Target, a DUF3991 domain-containing protein from Bacilli: MAQTIMECSYGEAVRFLTGKEISKFDQTLIPKREFSYKLKDVSNPIAMRGYLKNQRQLSDETIDYFINQGVLSQANFKDRGAEYYAPVIVFKHFDSTHKMQGMALQGTQNDFNLYPERGKLKKILGTDSIAVL

Starting design, a 77-residue minibinder: GRALFRRIMSVLFGDDDSPDAIRRDARALARDARGMSPRLRRRVERFVRRILRSGRMSTRDRDELLMLAYPAMREAQ

Here is the predicted structure of the unmutated complex.
Amino acid sequence: MAQTIMECSYGEAVRFLTGKEISKFDQTLIPKREFSYKLKDVSNPIAMRGYLKNQRQLSDETIDYFINQGVLSQANFKDRGAEYYAPVIVFKHFDSTHKMQGMALQGTQNDFNLYPERGKLKKILGTDSIAVL
Amino acid sequence: GRALFRRIMSVLFGDDDSPDAIRRDARALARDARGMSPRLRRRVERFVRRILRSGRMSTRDRDELLMLAYPAMREAQ
């Protein structure tokens, strides 16, 4: 199941690459934005595994699959307004050329002073207008 | 694309697992899938129908929802 899904995504990536070659002249005239991943992934993502398994009821097999694909990781993140670093789950976005385009961050710890509505950090960051706006 | 990916993340990491919230989230997934390719839209619609029928999300459902984040992310380009 997971391998079949990844193969479908890979086929879509190949189609995206062929579309990219249609207009080389246009590409040279448009400056590209690149996402720069600045977080430091931890080697043993215990907080992430615990959250995903025990609170969100994902299987170990699925968690391991996405970790091994380099898509899921845990990092320590200091959000704007926080006076501390906290563990966050990182879901990484890659394009068809395997370049990172963005990420979703999900906190694993409650802080209702900093996050009154849901208690936890939730952010989506990227190179497109969503992240800039 | 972006709307569907954001919805998937919101549902996967949501705090409210009541049947009403689950059904509401499922309907939102279907709405946000409308702009996607026919293949992805049908996958999301099949998933949503199953969730609306049961009113709950099993581990298998959550695994499948996470697997949908990948194509949703790619079609956001």

The site combined a hydrophobic surface, including target L52, L58, F66 and F91, with a polar edge around target R56, Q57, S59 and T62. The binder met it mainly through helix 1, the following loop and helix 4. All structures and effects on binding described here were computed, and none was measured in a laboratory.

## Trial 1

The edits were V to G at position 11, D to L at 17, R to L at 39 and D to P at 63. In short, binding was likely far worse than for the starting design. The variant could not be placed reliably. Binder D17 had formed a salt bridge with target R56, and binder D63 had hydrogen-bonded to target S59 and T62. Their replacements lacked that chemistry, and glycine and proline may also have destabilized the helices.

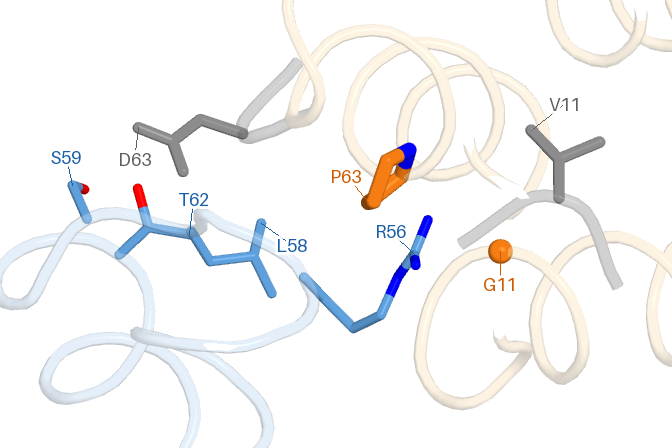
D to P at 63 and V to G at 11, overlaid on the earlier pose, with old side chains gray, new ones orange and target R56, L58, S59 and T62 blue. Here and below, any dashes link polar atoms that lie close in one sampled model; the text follows the consensus of the predictions, so the two can differ.

## Trial 2

This trial combined F to N at position 13, R to I at 39, M to Q at 57 and L to M at 66. The modeled complex suggested much looser binding. Binder F13 had packed against target Y51, L52 and Q106. Asparagine hydrogen-bonded to Y51 and Q106 but left L52, and the binder shifted. Since binder M66 kept the leucine's contacts, losing the ring was a plausible, though unisolated, cause.

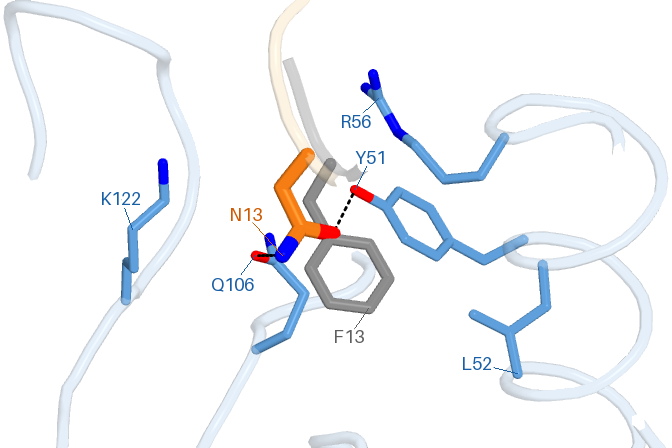
F to N at 13, with target Y51, L52, R56 and Q106.

## Trial 3

Given M to L at position 73, the variant was expected to bind better than the starting design, and it became the working design. Methionine had touched target F91 and H93, whereas leucine kept only H93. The contacts did not explain the gain, although a less flexible side chain may cost less to hold in place.

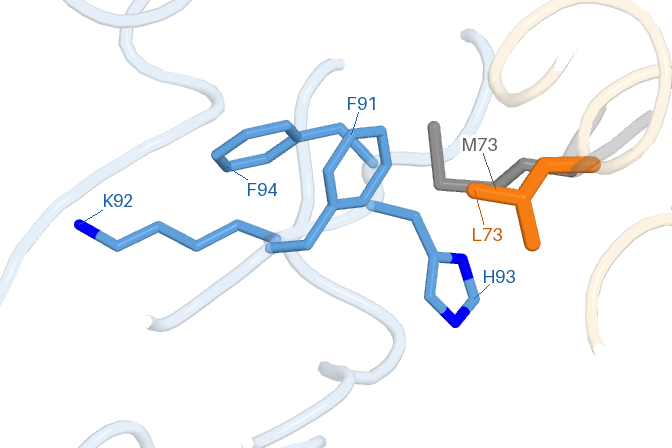
M to L at 73, with target F91 through F94.

## Trial 4

The edits were S to D at position 10 and D to E at 15. On this prediction, they strengthened binding, and both were carried forward. Binder D15 had only grazed target R118, while the longer glutamate reached a salt bridge with target K120. Position 10 had no stable contact either way, making that bridge the likelier explanation, although neither edit was tested alone.

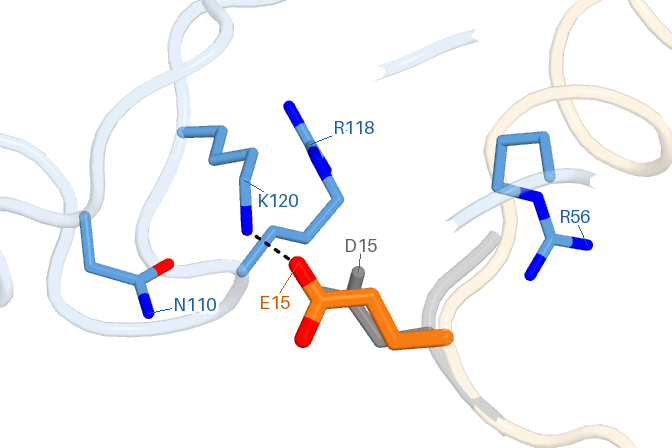
D to E at 15, with target R56, N110, R118 and K120.

## Trial 5

For R to L at position 74, the likely result was no change in binding, and the edit was not kept. Arginine had brushed target F94, D95 and S96, and leucine brushed only F94, consistent with a peripheral position.

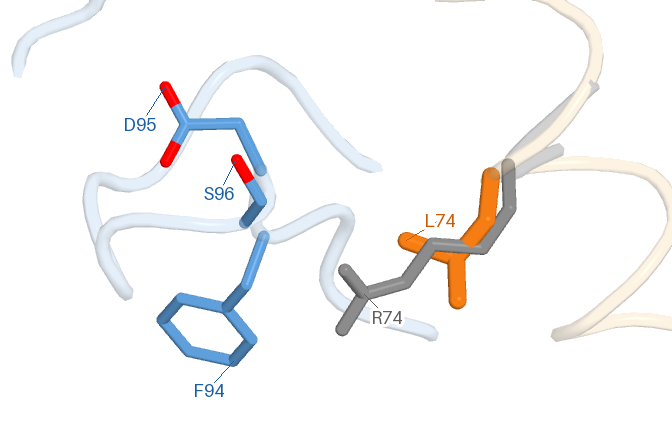
R to L at 74, with target F94, D95 and S96.

## Trial 6

With R to H at position 2 and Y to F at 70, the model suggested looser binding than for the working design. Binder R2 had hydrogen-bonded to the backbone of target I130 and lain against I130 and L133; histidine met target I124 instead. Binder F70, lacking the hydroxyl, lost a bond to the backbone of target F94 but added contact with target F66. Either lost bond could have mattered.

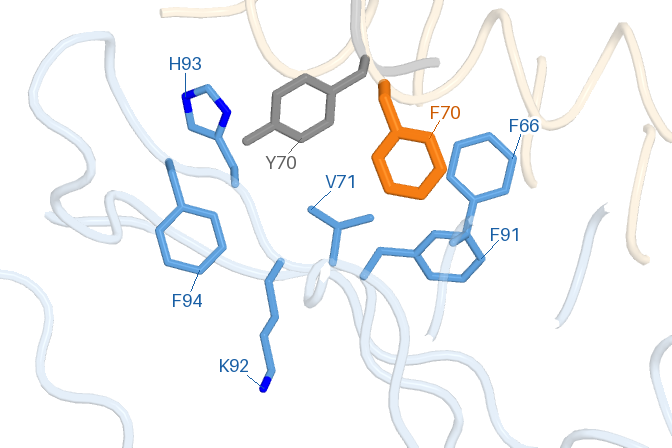
Y to F at 70, with target F66, V71, F91 and F94.

## Trial 7

Given D to E at position 63, binding was expected to fall far short of the working design. Glutamate kept the hydrogen bonds to target S59 and T62, but binder F5, F13 and R62 lost contact with target A104, L52 and Q57, respectively. Accommodating the longer side chain may have disturbed packing across the interface.

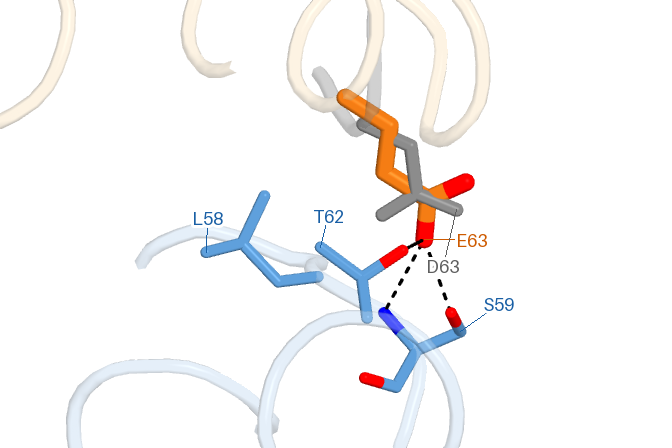
D to E at 63, with target L58, S59 and T62.

## Trial 8

The edits were F to S at position 5, F to Q at 13, M to F at 67 and R to Y at 74. Together they were predicted to weaken binding. Binder F5 had covered target F91, A104 and I124, and binder F13 had covered target Y51 and L52. In a shifted pose, serine bonded to the backbone of target D128 and I130, and glutamine to target Q106. These bonds probably did not repay the lost aromatic packing.

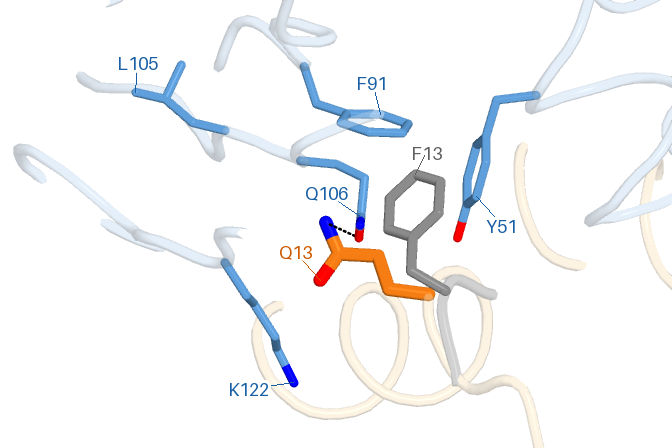
F to Q at 13, with the old binder overlaid on the new pose, near target Y51, F91, Q106 and K122.

## Trial 9

This trial combined M to H at position 67, Y to F at 70, P to E at 71 and R to K at 74. In short, binding was likely better, and the variant became the working design. Binder H67 stayed against target Y65 and F66. Binder F70 traded the bond to target F94 for added packing against target F66 and L72. Elsewhere, binder D10 gained a salt bridge to target R118, while binder D17 lost its bridge to target R56.

Binder E71 and K74 made no lasting contact, though removing proline may have steadied helix 4. No edit could be credited alone, particularly as F70 had also appeared in trial 6.

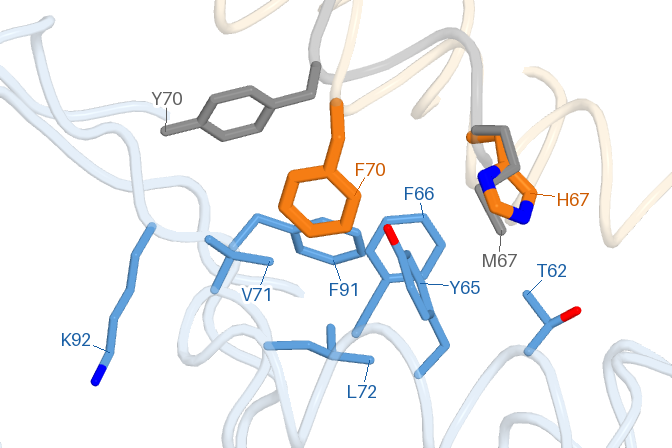
Y to F at 70 and M to H at 67, with target Y65, F66, V71, L72 and F91.

## Trial 10

For L to E at position 12, modeling suggested much looser binding, with no dependable placement. Binder L12 had bonded to target R56 through its backbone, which glutamate could also do in principle. The cause may instead have been a charge introduced near the hydrophobic target L58.

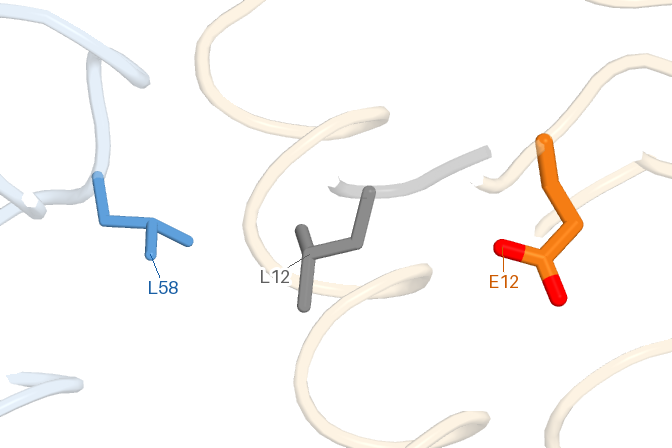
L to E at 12, overlaid on the earlier pose, with target L58.

## Trial 11

Given R to A at position 62, the variant was expected to bind about as well as the working design and was not adopted. Alanine still touched target Q57 and L58 and removed a positive charge near target R56. Any relief may have been offset by losses elsewhere, including the bridge from binder D10 to target R118.

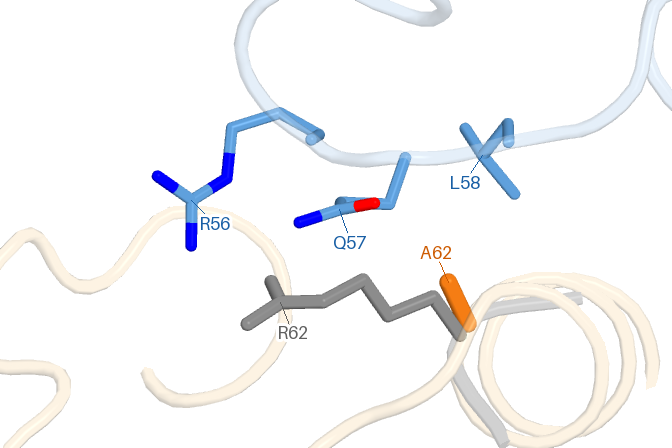
R to A at 62, with target R56, Q57 and L58.

## Trial 12

The edits V to W at position 11 and L to I at 73 made little predicted difference to binding, and neither was kept. Tryptophan, like valine, only skimmed target R56. Isoleucine still rested against target H93, though without the leucine's backbone hydrogen bond.

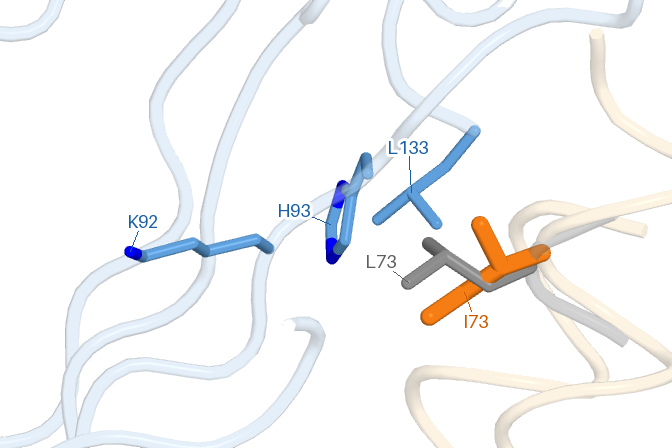
L to I at 73, with target K92, H93 and L133.

## Trial 13

The edits were E to R at position 15, R to L at 62, F to Y at 70 and L to I at 73. The likely result was far worse binding, and no reliable pose emerged. Binder Y70 and I73 had been accommodated before, as had the loss of binder R62. Suspicion therefore fell on the charge reversal at 15, formerly paired with target K120, though it was not isolated.

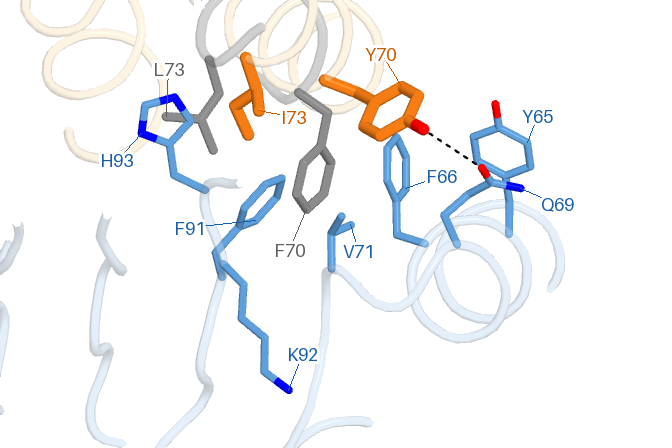
F to Y at 70 and L to I at 73, with target F66, V71, F91 and H93.

## Trial 14

This trial combined M to A at position 9, V to I at 11, F to M at 13 and G to D at 55. The modeled complex suggested much looser binding. Binder M9 and F13 had both packed against target F91, but neither replacement held any target contact. The binder moved, and its D55 met target D95 and S96. Reduced hydrophobic bulk may have released helix 1.

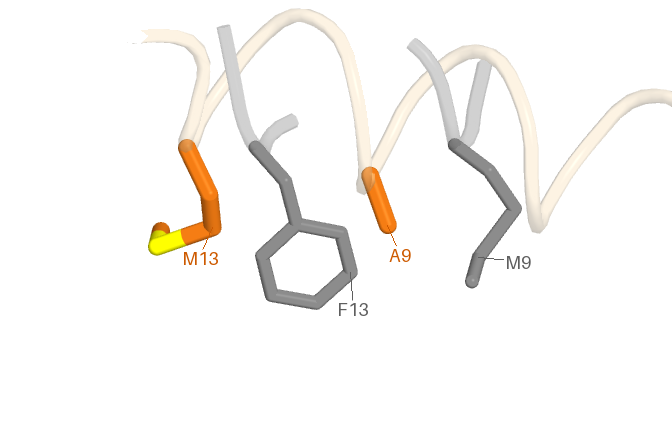
F to M at 13 and M to A at 9, with the old binder overlaid on the new pose and no target residue near enough to draw.

## Trial 15

Given G to Q at position 14, binding was expected to roughly match the working design, which was retained. The hydrogen bond to target R56 survived, presumably because it used the binder's backbone and did not require glycine.

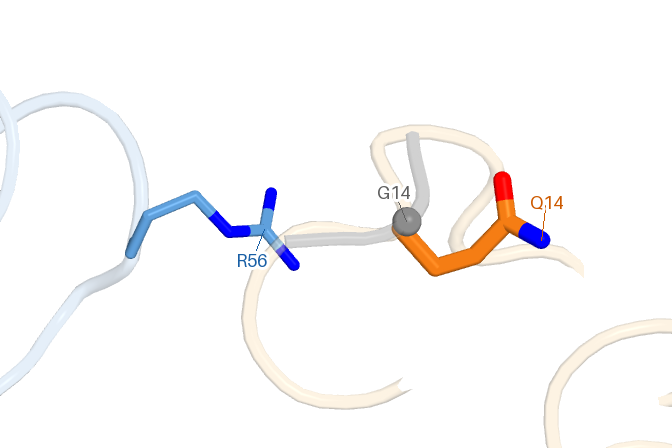
G to Q at 14, with target R56.

## Trial 16

On this prediction, R to L at position 6 left binding about the same, and it was not kept. Arginine had packed against target I124 and bonded to the backbone of target V132, while leucine only grazed target F25 and I124. The bridge from binder D10 to target R118 also disappeared, suggesting that these contacts were dispensable.

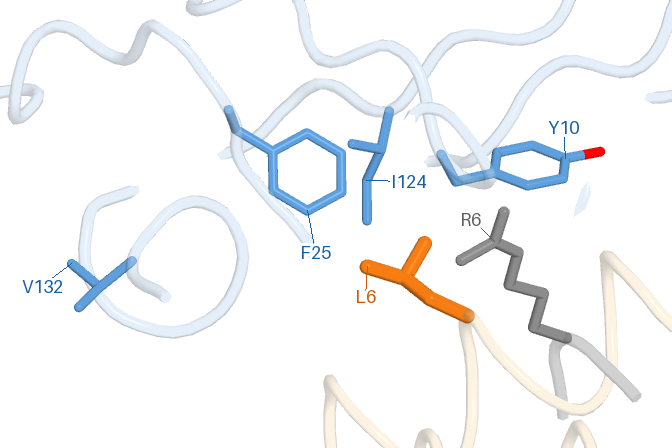
R to L at 6, with target Y10, F25, I124 and V132.

## Trial 17

For F to I at position 5 with F to H at 13, binding was likely far worse. Binder I5 kept target I124 but lost A104. Binder H13 hydrogen-bonded to target Y51 but no longer reached target L52 or F91. A smaller, more polar ring apparently suited this hydrophobic patch poorly, although either edit could have contributed.

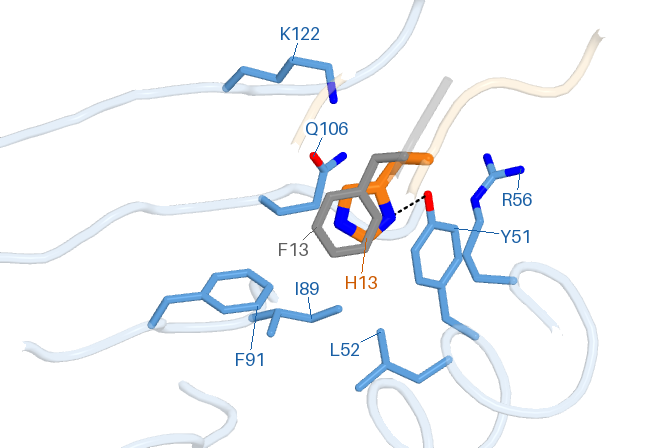
F to H at 13, with target Y51, L52, R56, F91 and Q106.

## The resulting design and what the predictions favored

The best design came from trial 9 and was predicted to bind far better than the start. It carried S to D at position 10, D to E at 15, M to H at 67, Y to F at 70, P to E at 71, M to L at 73 and R to K at 74.

Final design: GRALFRRIMDVLFGEDDSPDAIRRDARALARDARGMSPRLRRRVERFVRRILRSGRMSTRDRDELLHLAFEALKEAQ

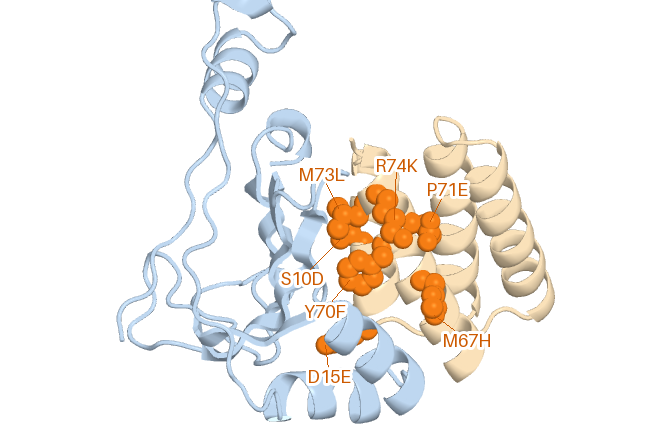
The final complex, with the target pale blue, the binder pale orange and side chains changed from the start as orange spheres.

On binder helix 1, the predictions favored hydrophobic F5, M9, L12 and F13, with F13 set against target Y51, L52 and F91. In the following loop, they favored a backbone bond to target R56 and a glutamate at 15 that reached target K120. On helix 4, they favored a short aspartate at 63 for target S59 and T62, binder L66 and F70 over target F66 and F91, and a branched aliphatic residue at 73 beside target H93. Binder positions 6, 14, 62 and 74 each tolerated a single substitution.

The clearest changes to avoid were glutamate at binder position 12 or 63. Evidence from combined edits also argued against a positive charge at 15, helix-breaking residues at the interface and replacing F13, which accompanied weaker predicted binding every time, even when new hydrogen bonds formed.